How does an antibody grip a surface made largely of β-strands, where backbone groups need hydrogen-bond partners and greasy side chains lie among polar and charged ones? That is the problem posed by this site on an acyl dehydratase from Alphaproteobacteria. Every structure and every verdict on binding here comes from computation rather than measurement.

The target: MQSDRPLALGPFRLRVDPARAAAYAQETGGDGASVPLAYPAIWLAEPSLFSAVRDLCDQRDVVPVHESQSFSYDAPLVAGESYDLSVTMSSEETPPRLTMIGTVATPQGEPCARIETILRLVPRAGFGSAS

Our starting binder, an antibody Fv: VH: EVQLVESGGGLVQPGGSLRLSCAASGFTISYFNMNWVRQAPGKGLEWVGQIAPRTGGGTTHYAESVKGRFTISRDDSKNSLYLQMNSLKTEDTAVYYCAREPTRLVDLEWYWGQGTTVTVSS VL: DIVMTQTPLSLSVTPGQPASISCKSSQSLLNLLGIDMLNWVLQKPGQSPQRLIYEASKRDSGVPDRFSGSGSGTDFTLKISRVEAEDVGVYYCMQDLRLITFGQGTKLEIK

Folding the sequences together gives this model.
Amino acid sequence: MQSDRPLALGPFRLRVDPARAAAYAQETGGDGASVPLAYPAIWLAEPSLFSAVRDLCDQRDVVPVHESQSFSYDAPLVAGESYDLSVTMSSEETPPRLTMIGTVATPQGEPCARIETILRLVPRAGFGSAS
Amino acid sequence: EVQLVESGGGLVQPGGSLRLSCAASGFTISYFNMNWVRQAPGKGLEWVGQIAPRTGGGTTHYAESVKGRFTISRDDSKNSLYLQMNSLKTEDTAVYYCAREPTRLVDLEWYWGQGTTVTVSS
Amino acid sequence: DIVMTQTPLSLSVTPGQPASISCKSSQSLLNLLGIDMLNWVLQKPGQSPQRLIYEASKRDSGVPDRFSGSGSGTDFTLKISRVEAEDVGVYYCMQDLRLITFGQGTKLEIK
């Protein structure tokens, strides 16, 4: 069955904030000299991306549950540098999942990283019963 | 300001070749799906093909009527899109437009160039 | 391929009167975010195409409010509440869910 193209979101120009990267490294036990490998996951909380996921979930009356996260690097991220994040979003129904693929490149187009986030979409239980 | 300027159209004999160019300004061409659309004289708009963003692997897709004869490419250093047309037929006579497909959340607008005319005639 | 079918293919309207154009797609145009990937494009005589409506019902910048789009899924309508002389041209529906497909076009004329 031919599926729709994954929905293209972005591009977003985002900077590795040195203070944020250092704080994240401290929280995760990194060496403090390099940007943590999981740092780009912070960018997937970007307000417009978060709003898109929230709106989708509200429309479908579901709650997103983090199922998996993976990272693949061609080059390390450097604190203080800016990158372009392109995101694609696709869904499946059995089981209900939302997959977001982030690709990170330098402004010159050199690939740096790929981020995969999979969210399980769980029906919202019957809360808020009448009183 | 976003602009798309097509060039390279002209008169060519059947079986000949022609290369169209589309110069983009005001945006980075490699971040977008870029399309070629044509319009034969007195006819409607017909999609010709697409090249995906660099982050989408730069993959190309073509309408069946041109597959195997036309090739879309992009030169990121010149911010330009190309359509190489080989084995041209009289039915390829049309105005050819370059068009930028929007993304979602950031760049929501379609942009079209002015078009360039290709005439395939003996 | 998604097939887009427009009706009517030609429309002759007295100025000041309404006009309505139908577009039917062979498949649903809803994307994963629940957005209809249906556009209305106008090509005025001698000009490049220009988009009027996107996401089935949203007007592009600078488009007069006498233009409105409606519908969802497979059935869509463009309405012009009061046709003016500058509205002449060919109207296309266009899907951008799976690559790009245009309808046949509807030529609007003033009578």
């Amino acid at each position: 069955m031919q599926s729709d193209r994954p929905l293209a979101l972005g591009p977003f120009r985002l900077r590795v904030d040195p203070a944020r990267a250092a704080a994240y490294a401290q929280e995760t036990g990194g060496d403090g000299a390099s940007v943590p490998l999981a740092y780009p996951a912070i960018w997937l909380a970007e307000p417009s991306l978060f709003s898109a996921v929230r709106d989708l979930c509200d429309q479908r009356d579901v709650v997103p549950v983090h199922e998996s996260q993976s990272f693949s690097y061609d080059a390390p991220l450097v604190a203080g540098e800016s990158y372009d994040l392109s995101v694609t979003m696709s869904s499946e129904e059995t089981p209900p999942r939302l997959t977001m693929i982030g690709t990170v490149a330098t402004p010159q187009g050199e690939p740096c990283a790929r981020i995969e986030t999979i969210l399980r979409l769980v029906p919202r239980a019957g809360f808020g019963s009448a009183s | 300001e976003v602009q798309l300027v097509e060039s390279g159209g002209g008169l060519v004999q059947p079986g000949g070749s022609l290369r169209l160019s589309c110069a983009a300004s005001g945006f980075t061409i490699s971040y977008f799906n870029m399309n070629w659309v044509r319009q034969a004289p007195g006819k409607g708009l017909e999609w010709v093909g697409q090249i995906a963003p660099r982050t989408g692997g730069g993959t190309t897709h073509y309408a069946e009527s041109v597959k195997g004869r036309f090739t879309i490419s992009r030169d990121d250093s010149k911010n330009s899109l190309y359509l190489q047309m080989n084995s041209l037929k009289t039915e390829d006579t049309a105005v050819y437009y370059c068009a930028r497909e929007p993304t979602r959340l950031v760049d929501l607008e379609w942009y079209w160039g002015q078009g360039t005319t290709v005439t395939v005639s003996s | 391929d998604i097939v887009m079918t427009q009706t009517p293919l030609s429309l002759s309207v007295t100025p000041g009167q309404p006009a309505s154009i139908s577009c039917k797609s062979s498949q649903s145009l809803l994307n994963l975010l629940g957005i209809d990937m249906l556009n209305w494009v106008l090509q005025k005589p001698g000009q490049s195409p220009q988009r009027l409506i996107y996401e089935a019902s949203k007007r592009d910048s600078g488009v007069p409010d006498r233009f409105s789009g409606s519908g969802s899924g497979t059935d869509f309508t463009l309405k012009i509440s009061r046709v003016e002389a500058e509205d002449v041209g060919v109207y296309y529906c266009m899907q951008d869910l799976r690559l790009i497909t245009f309808g046949q076009g509807t030529k609007l004329e003033i009578k």

Numbering runs sequentially along each chain, without an antibody scheme. Binder residues are labeled heavy or light, and all others belong to the target. Each step mutates the best design so far, which we call the reference.

## Step 1: Heavy 53 and 55

The modeling suggests that heavy Pro53Asn/Thr55Pro loosens binding relative to the start. In CDR-H2, heavy Thr55 rests against target Ser86 and Thr103, while heavy Pro53 has no lasting contact. The variant cannot be placed reliably. Moving a proline may reshape the loop, but we cannot separate the mutations. The start remains our reference.

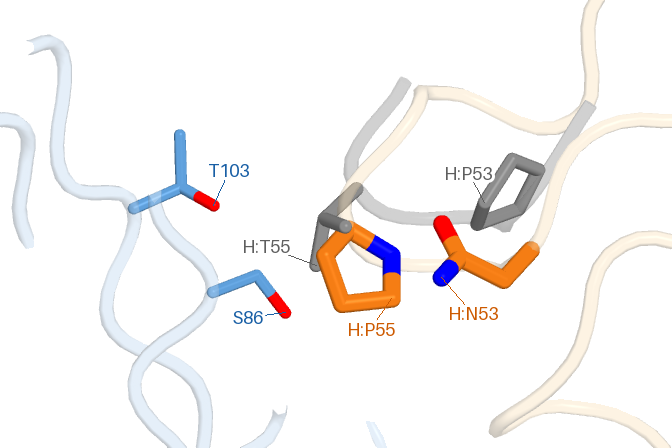
Heavy Pro53Asn/Thr55Pro is overlaid on the earlier pose, with old side chains gray, new ones orange, and target Ser86 and Thr103 blue. In every panel, a dashed line is a polar contact in that particular model; the text follows the consensus of the predictions, so the two can differ.

## Step 2: Heavy 28

We compare heavy Thr28Ile with the reference, and its predicted binding is far better. In CDR-H1, the threonine has no stable partner, whereas isoleucine lies against target Gln108 and Gly109. Nearby, heavy Tyr31 gains contact with Ala105 and a hydrogen bond to the Thr106 backbone, and heavy Arg54 reaches Pro111. The larger nonpolar side chain seems to settle this whole edge against the target's loop. This becomes the reference.

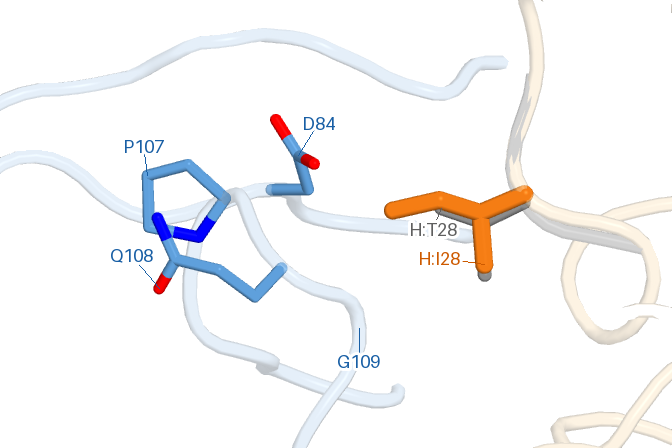
Heavy Thr28Ile appears beside target Asp84, Pro107, Gln108 and Gly109, with the old binder overlaid on the new pose.

## Step 3: Heavy 104 and 106

Heavy Arg104Tyr/Val106Leu is expected to make the antibody bind far worse. In CDR-H3, heavy Arg104 pairs its backbone with those of target Ala8 and Gly10, and heavy Val106 fits against Gly10, Pro11 and Phe12. No trustworthy pose emerges for the variant. Backbone pairing needs close alignment, which the new shapes may disturb. We keep neither.

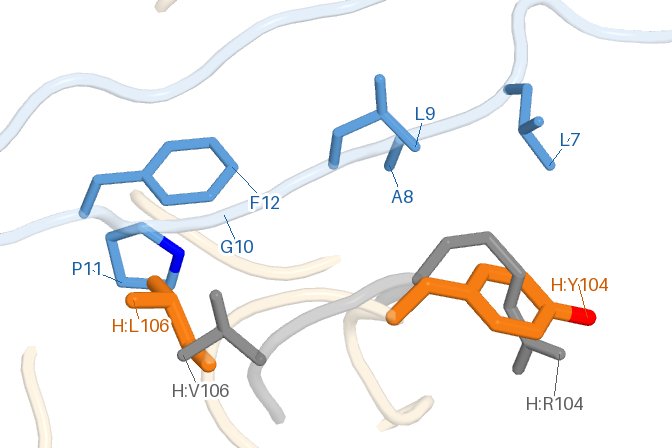
Heavy Arg104Tyr/Val106Leu is overlaid on the earlier pose along target Leu7 through Phe12.

## Step 4: Heavy 103 and light 99

Heavy Thr103Asn/light Leu99Asp, the modeling suggests, greatly loosens binding. Heavy Thr103 lies along target Ala8 to Gly10 and hydrogen-bonds to the Gly10 backbone, while light Leu99 only grazes Gln2 and Arg5. The variant's placement is uncertain, so either losing threonine's compact fit or adding a charge could be responsible. The reference stands.

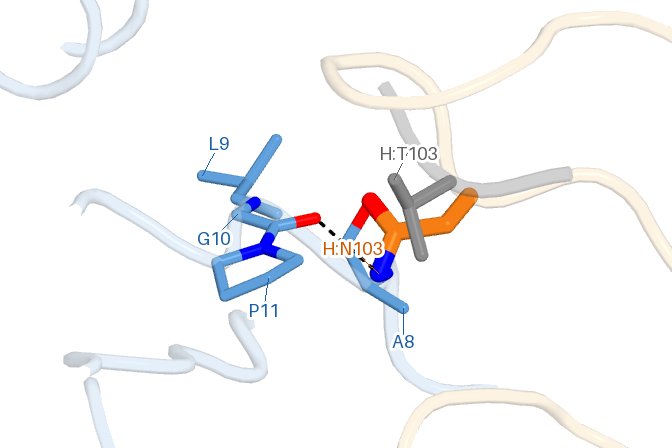
Heavy Thr103Asn is shown with target Ala8 through Pro11.

## Step 5: Light 32

Set against the reference, light Leu32Glu is predicted to bind far worse. This CDR-L1 leucine sits against target Met89 and Ser90, and its backbone hydrogen-bonds to Arg60. With glutamate, no convincing complex forms in the model. Partly burying a carboxylate probably costs more than the nearby arginine can repay. The leucine stays.

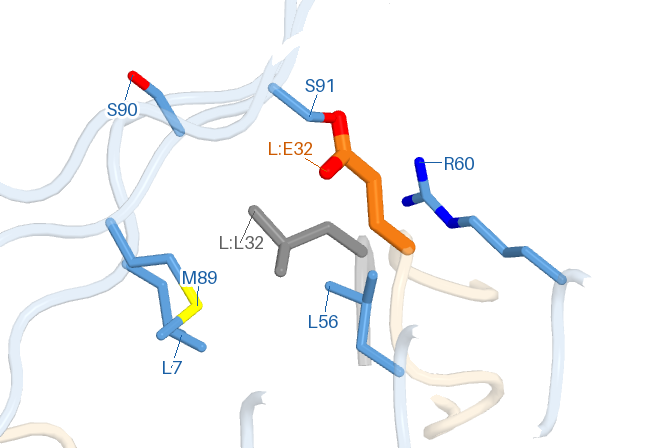
Light Leu32Glu is overlaid on the earlier pose among target Leu7, Leu56, Arg60, Met89 and Ser90.

## Step 6: Heavy 31

Heavy Tyr31Phe makes the computed binding worse. The ring still meets target Pro11, Asp84 and Ala105, but the hydrogen bonds to Asp84 and the Thr106 backbone vanish. Heavy Ile28 also leaves Gln108, and heavy Arg54 loses its bond to Gly109. Only a hydroxyl has been removed, so we infer that it anchors this region in a way that new packing elsewhere cannot replace. We keep tyrosine.

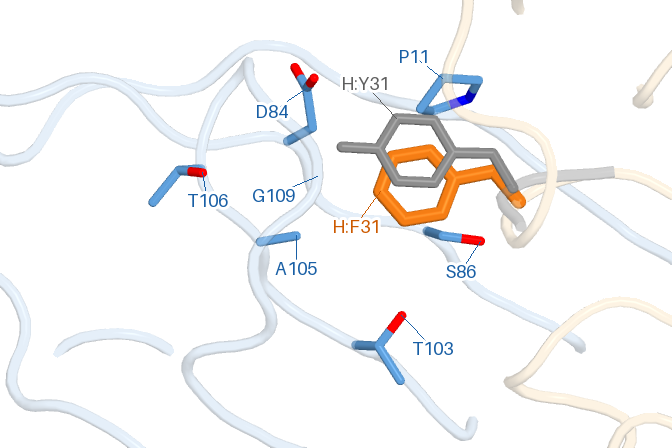
Heavy Tyr31Phe is shown with target Pro11, Asp84, Ser86, Ala105 and Thr106.

## Step 7: Heavy 31 and light 34

The modeled complex suggests that heavy Tyr31Met/light Gly34Tyr sharply loosens binding. Methionine still touches target Pro11 and Asp84, but gives up Ala105, Gly109 and the hydrogen bonds. The new light tyrosine leans on Gln59 and Arg60, where glycine only brushes Gln59. That added surface either fails to compensate or brings its own strain. Both are dropped.

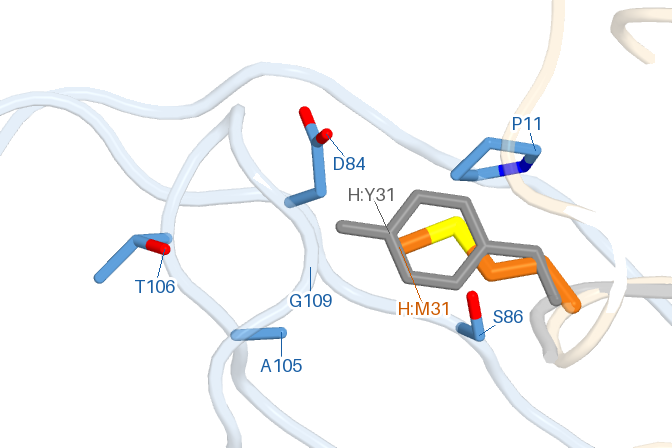
Heavy Tyr31Met is shown with target Pro11, Asp84, Ala105, Thr106 and Gly109.

## Step 8: Light 33 and 96

We weigh light Leu33Val/Asp96Trp against the reference, and its predicted binding is worse. The shorter valine keeps target Leu7 and Leu56 but no longer reaches Ala52 on the helix. Tryptophan preserves the backbone hydrogen bond to Arg5 and adds no contact. Several heavy-chain contacts also slip, including the pairing of heavy Arg104 with Gly10, so the Fv may shift a little. The reference holds.

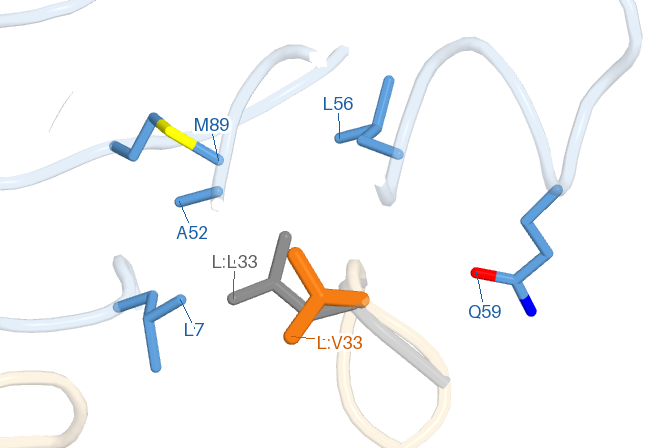
Light Leu33Val is shown with target Leu7, Ala52, Leu56, Gln59 and Met89.

## Step 9: Heavy 31, 103 and 106

Heavy Tyr31Lys/Thr103Leu/Val106Asp is expected to make binding far worse. It removes the ring beside target Asp84, replaces the threonine that bonds to Gly10, and puts a charge where valine meets Pro11 and Phe12. Any of these could hurt, and without a dependable pose we cannot say which does. None is carried forward.

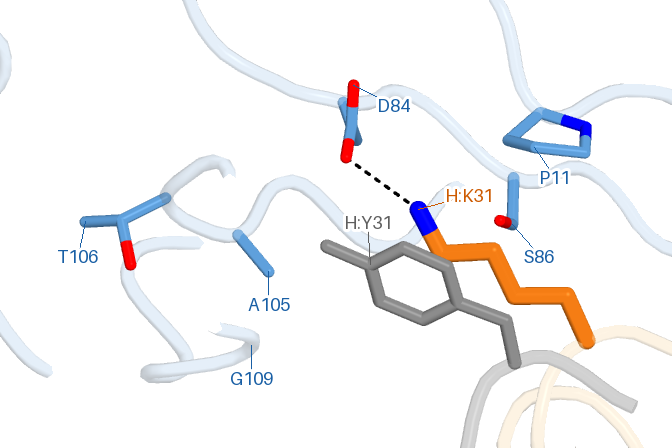
Heavy Tyr31Lys is shown with target Pro11, Asp84, Ala105, Thr106 and Gly109.

## Step 10: Heavy 55 and light 35

In the modeled complex, heavy Thr55Ala/light Ile35Leu tightens binding. Alanine gives up threonine's hydrogen bond to target Thr103, but lies against Ser86 and Val87 and bonds through its backbone to Thr88. Light 35 has no persistent contact either way, though it might adjust its loop: light Leu32 gains Leu7 and loses its bond to Arg60. Heavy Arg104 lets go of Leu7 and Gly10. These trades do not clearly explain the gain. The pair enters the reference together.

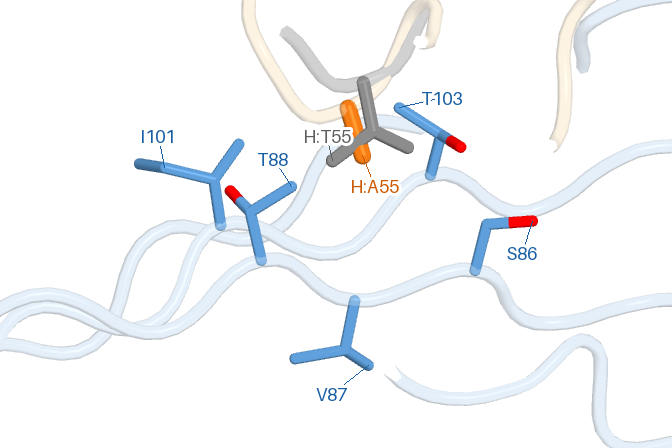
Heavy Thr55Ala is shown with target Ser86, Val87, Thr88, Ile101 and Thr103.

## Step 11: Heavy 101 and 105, light 97

Compared with this reference, heavy Glu101Ala/Leu105Val with light Leu97Lys is predicted to bind far worse. Heavy 101 loses its salt bridge to target Arg5, and heavy 105 withdraws from Leu9 and Ser48, keeping only Phe12. New salt bridges join light Lys97 to Asp4 and light Asp96 to Arg5, yet apparently do not make up for the losses in CDR-H3. We discard all three.

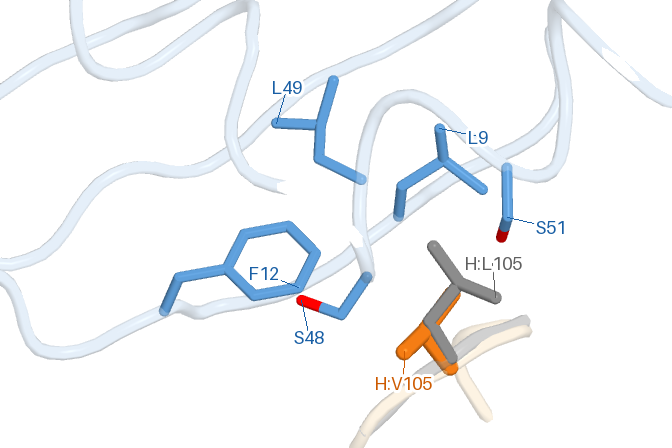
Heavy Leu105Val is shown with target Leu9, Phe12, Ser48, Leu49 and Ser51.

## Step 12: Heavy 28 and 107

Heavy Ile28Asn/Asp107Asn makes the computed binding far worse. Heavy Asn28 leaves target Gln108 and scarcely reaches Gly109. The contacts that heavy Tyr31 and heavy Arg54 gain in step 2 disappear as well. Heavy 107 goes from a glancing contact to a hydrogen bond with the Gly10 backbone, so losing isoleucine seems the likelier cause. The reference is unchanged.

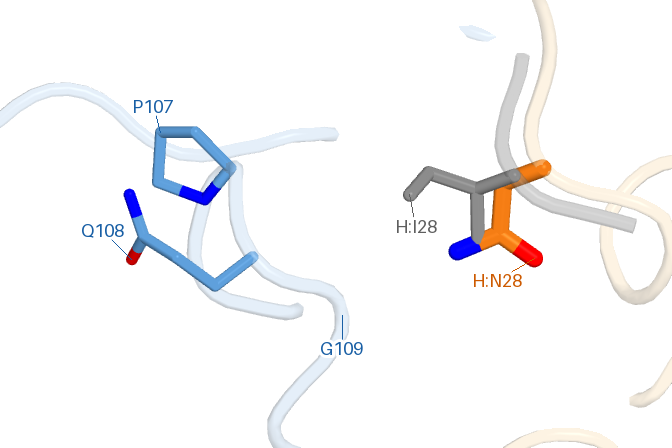
Heavy Ile28Asn is shown with target Pro107, Gln108 and Gly109.

## Step 13: Heavy 55 and 104, light 33

The model suggests that heavy Ala55Tyr/Arg104Ile with light Leu33Met greatly loosens binding. Tyrosine covers target Ser86, Thr88 and Thr103 but lacks alanine's backbone bond to Thr88. Isoleucine retains arginine's contacts with Ala8 and Leu9, although neighboring heavy Thr103 loses Leu9. Methionine exchanges Leu56 for Ala52. Such modest changes leave the size of the drop unexplained. We keep the reference.

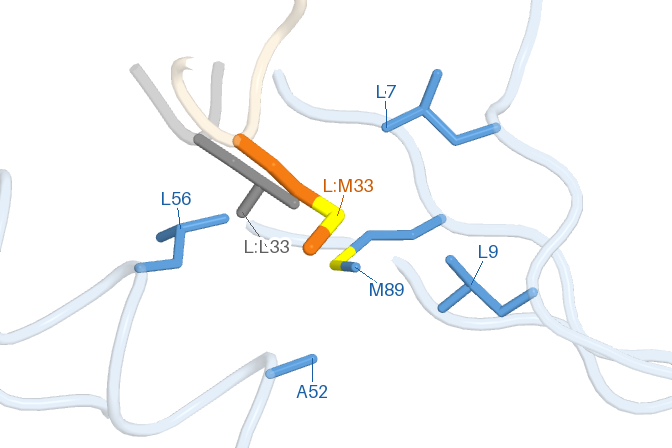
Light Leu33Met is shown with target Leu7, Leu9, Ala52, Leu56 and Met89.

## Step 14: Heavy 31 and 55

We test heavy Tyr31Phe/Ala55Ser against the reference, and its predicted binding is worse. Serine keeps the backbone bond to target Thr88, while phenylalanine again forfeits the bonds to Asp84 and Thr106. Heavy Arg54 also leaves Pro111. Step 6 points to the missing tyrosine hydroxyl, with serine's own effect unresolved. Neither is kept.

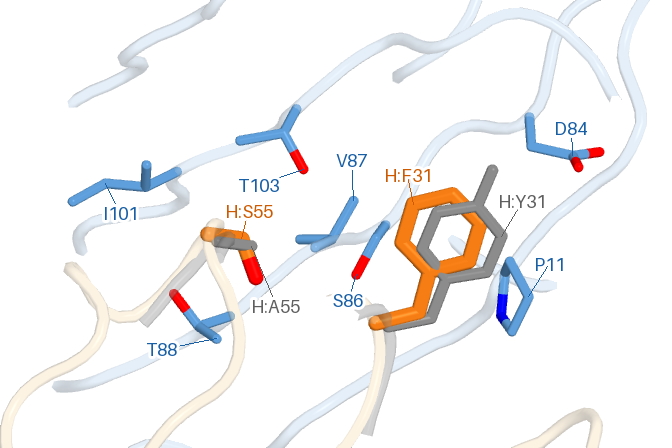
Heavy Tyr31Phe/Ala55Ser is shown with target Pro11, Asp84, Ser86, Val87, Thr88 and Thr103.

## Step 15: Heavy 53 and 55, light 99

Heavy Pro53Asn/Ala55Thr with light Leu99Asn is expected to make the antibody bind better. The restored threonine spreads across target Ser86 to Thr88 and Ile101 to Thr103, hydrogen-bonding to Thr103. Light Asn99 meets Gln2 and bonds to it through its own backbone, where leucine merely skims Arg5. Heavy 53 stays marginal, heavy Arg104 pairs with Gly10 again, and light Asp1 bonds to Gln2.

No single mutation can take the credit, and all three are kept. Since heavy Asn53 is tolerated here, heavy Pro55 looks the likelier problem in step 1.

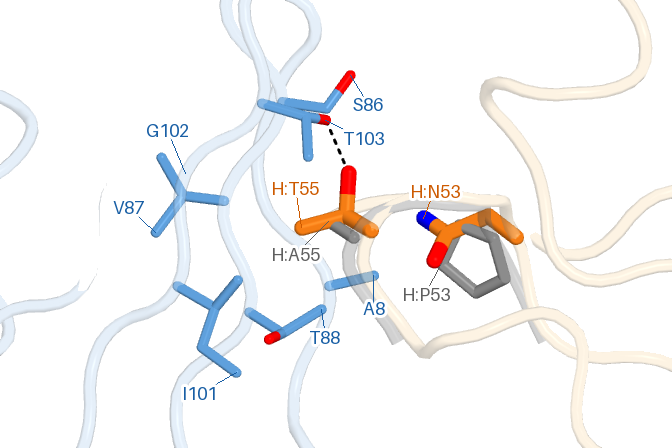
Heavy Pro53Asn/Ala55Thr is shown with target Ala8, Ser86 to Thr88, and Ile101 to Thr103.

## What this target asks for

The design from step 15 is the best overall: VH: EVQLVESGGGLVQPGGSLRLSCAASGFIISYFNMNWVRQAPGKGLEWVGQIANRTGGGTTHYAESVKGRFTISRDDSKNSLYLQMNSLKTEDTAVYYCAREPTRLVDLEWYWGQGTTVTVSS VL: DIVMTQTPLSLSVTPGQPASISCKSSQSLLNLLGLDMLNWVLQKPGQSPQRLIYEASKRDSGVPDRFSGSGSGTDFTLKISRVEAEDVGVYYCMQDLRNITFGQGTKLEIK

It carries heavy Thr28Ile/Pro53Asn and light Ile35Leu/Leu99Asn. Its interface is modeled with confidence, and it is predicted to bind far better than the start.

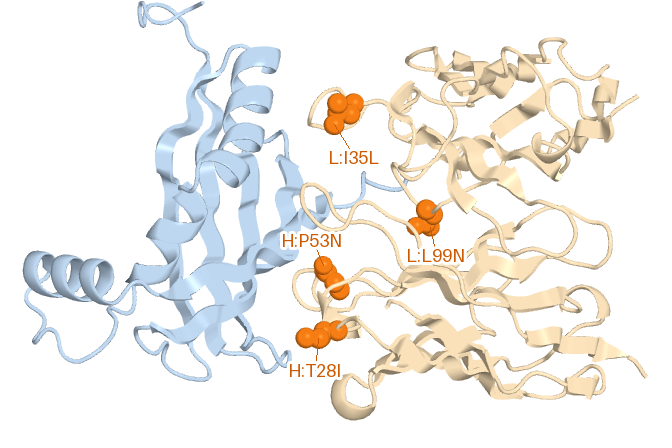
The whole final complex shows the target pale blue, the binder pale orange, and side chains that differ from the start as orange spheres.

So what do the predictions favor? The clearest evidence comes from single mutations: a nonpolar isoleucine at heavy 28 against target Gln108 and Gly109, a tyrosine at heavy 31 to hydrogen-bond with Asp84 and Thr106, and a leucine rather than an acid at light 32 beside Met89.

The combined mutations argue, less directly, for preserving CDR-H3. There, heavy Thr103 and heavy Arg104 bond to the target's strand backbone, heavy Leu105 and heavy Val106 cover the nonpolar stretch from Leu9 to Phe12, and heavy Glu101 answers Arg5. Around that core, the favored designs have a small alanine or threonine at heavy 55, leucine at light 33, and CDR-L3 backbone bonds to the target's N-terminal tail.

The predictions discourage proline or a bulky ring at heavy 55, shorter side chains at the nonpolar contacts, and charges against greasy patches. Above all, they favor keeping close packing and well-placed hydrogen bonds together over trading them for extra contacts elsewhere.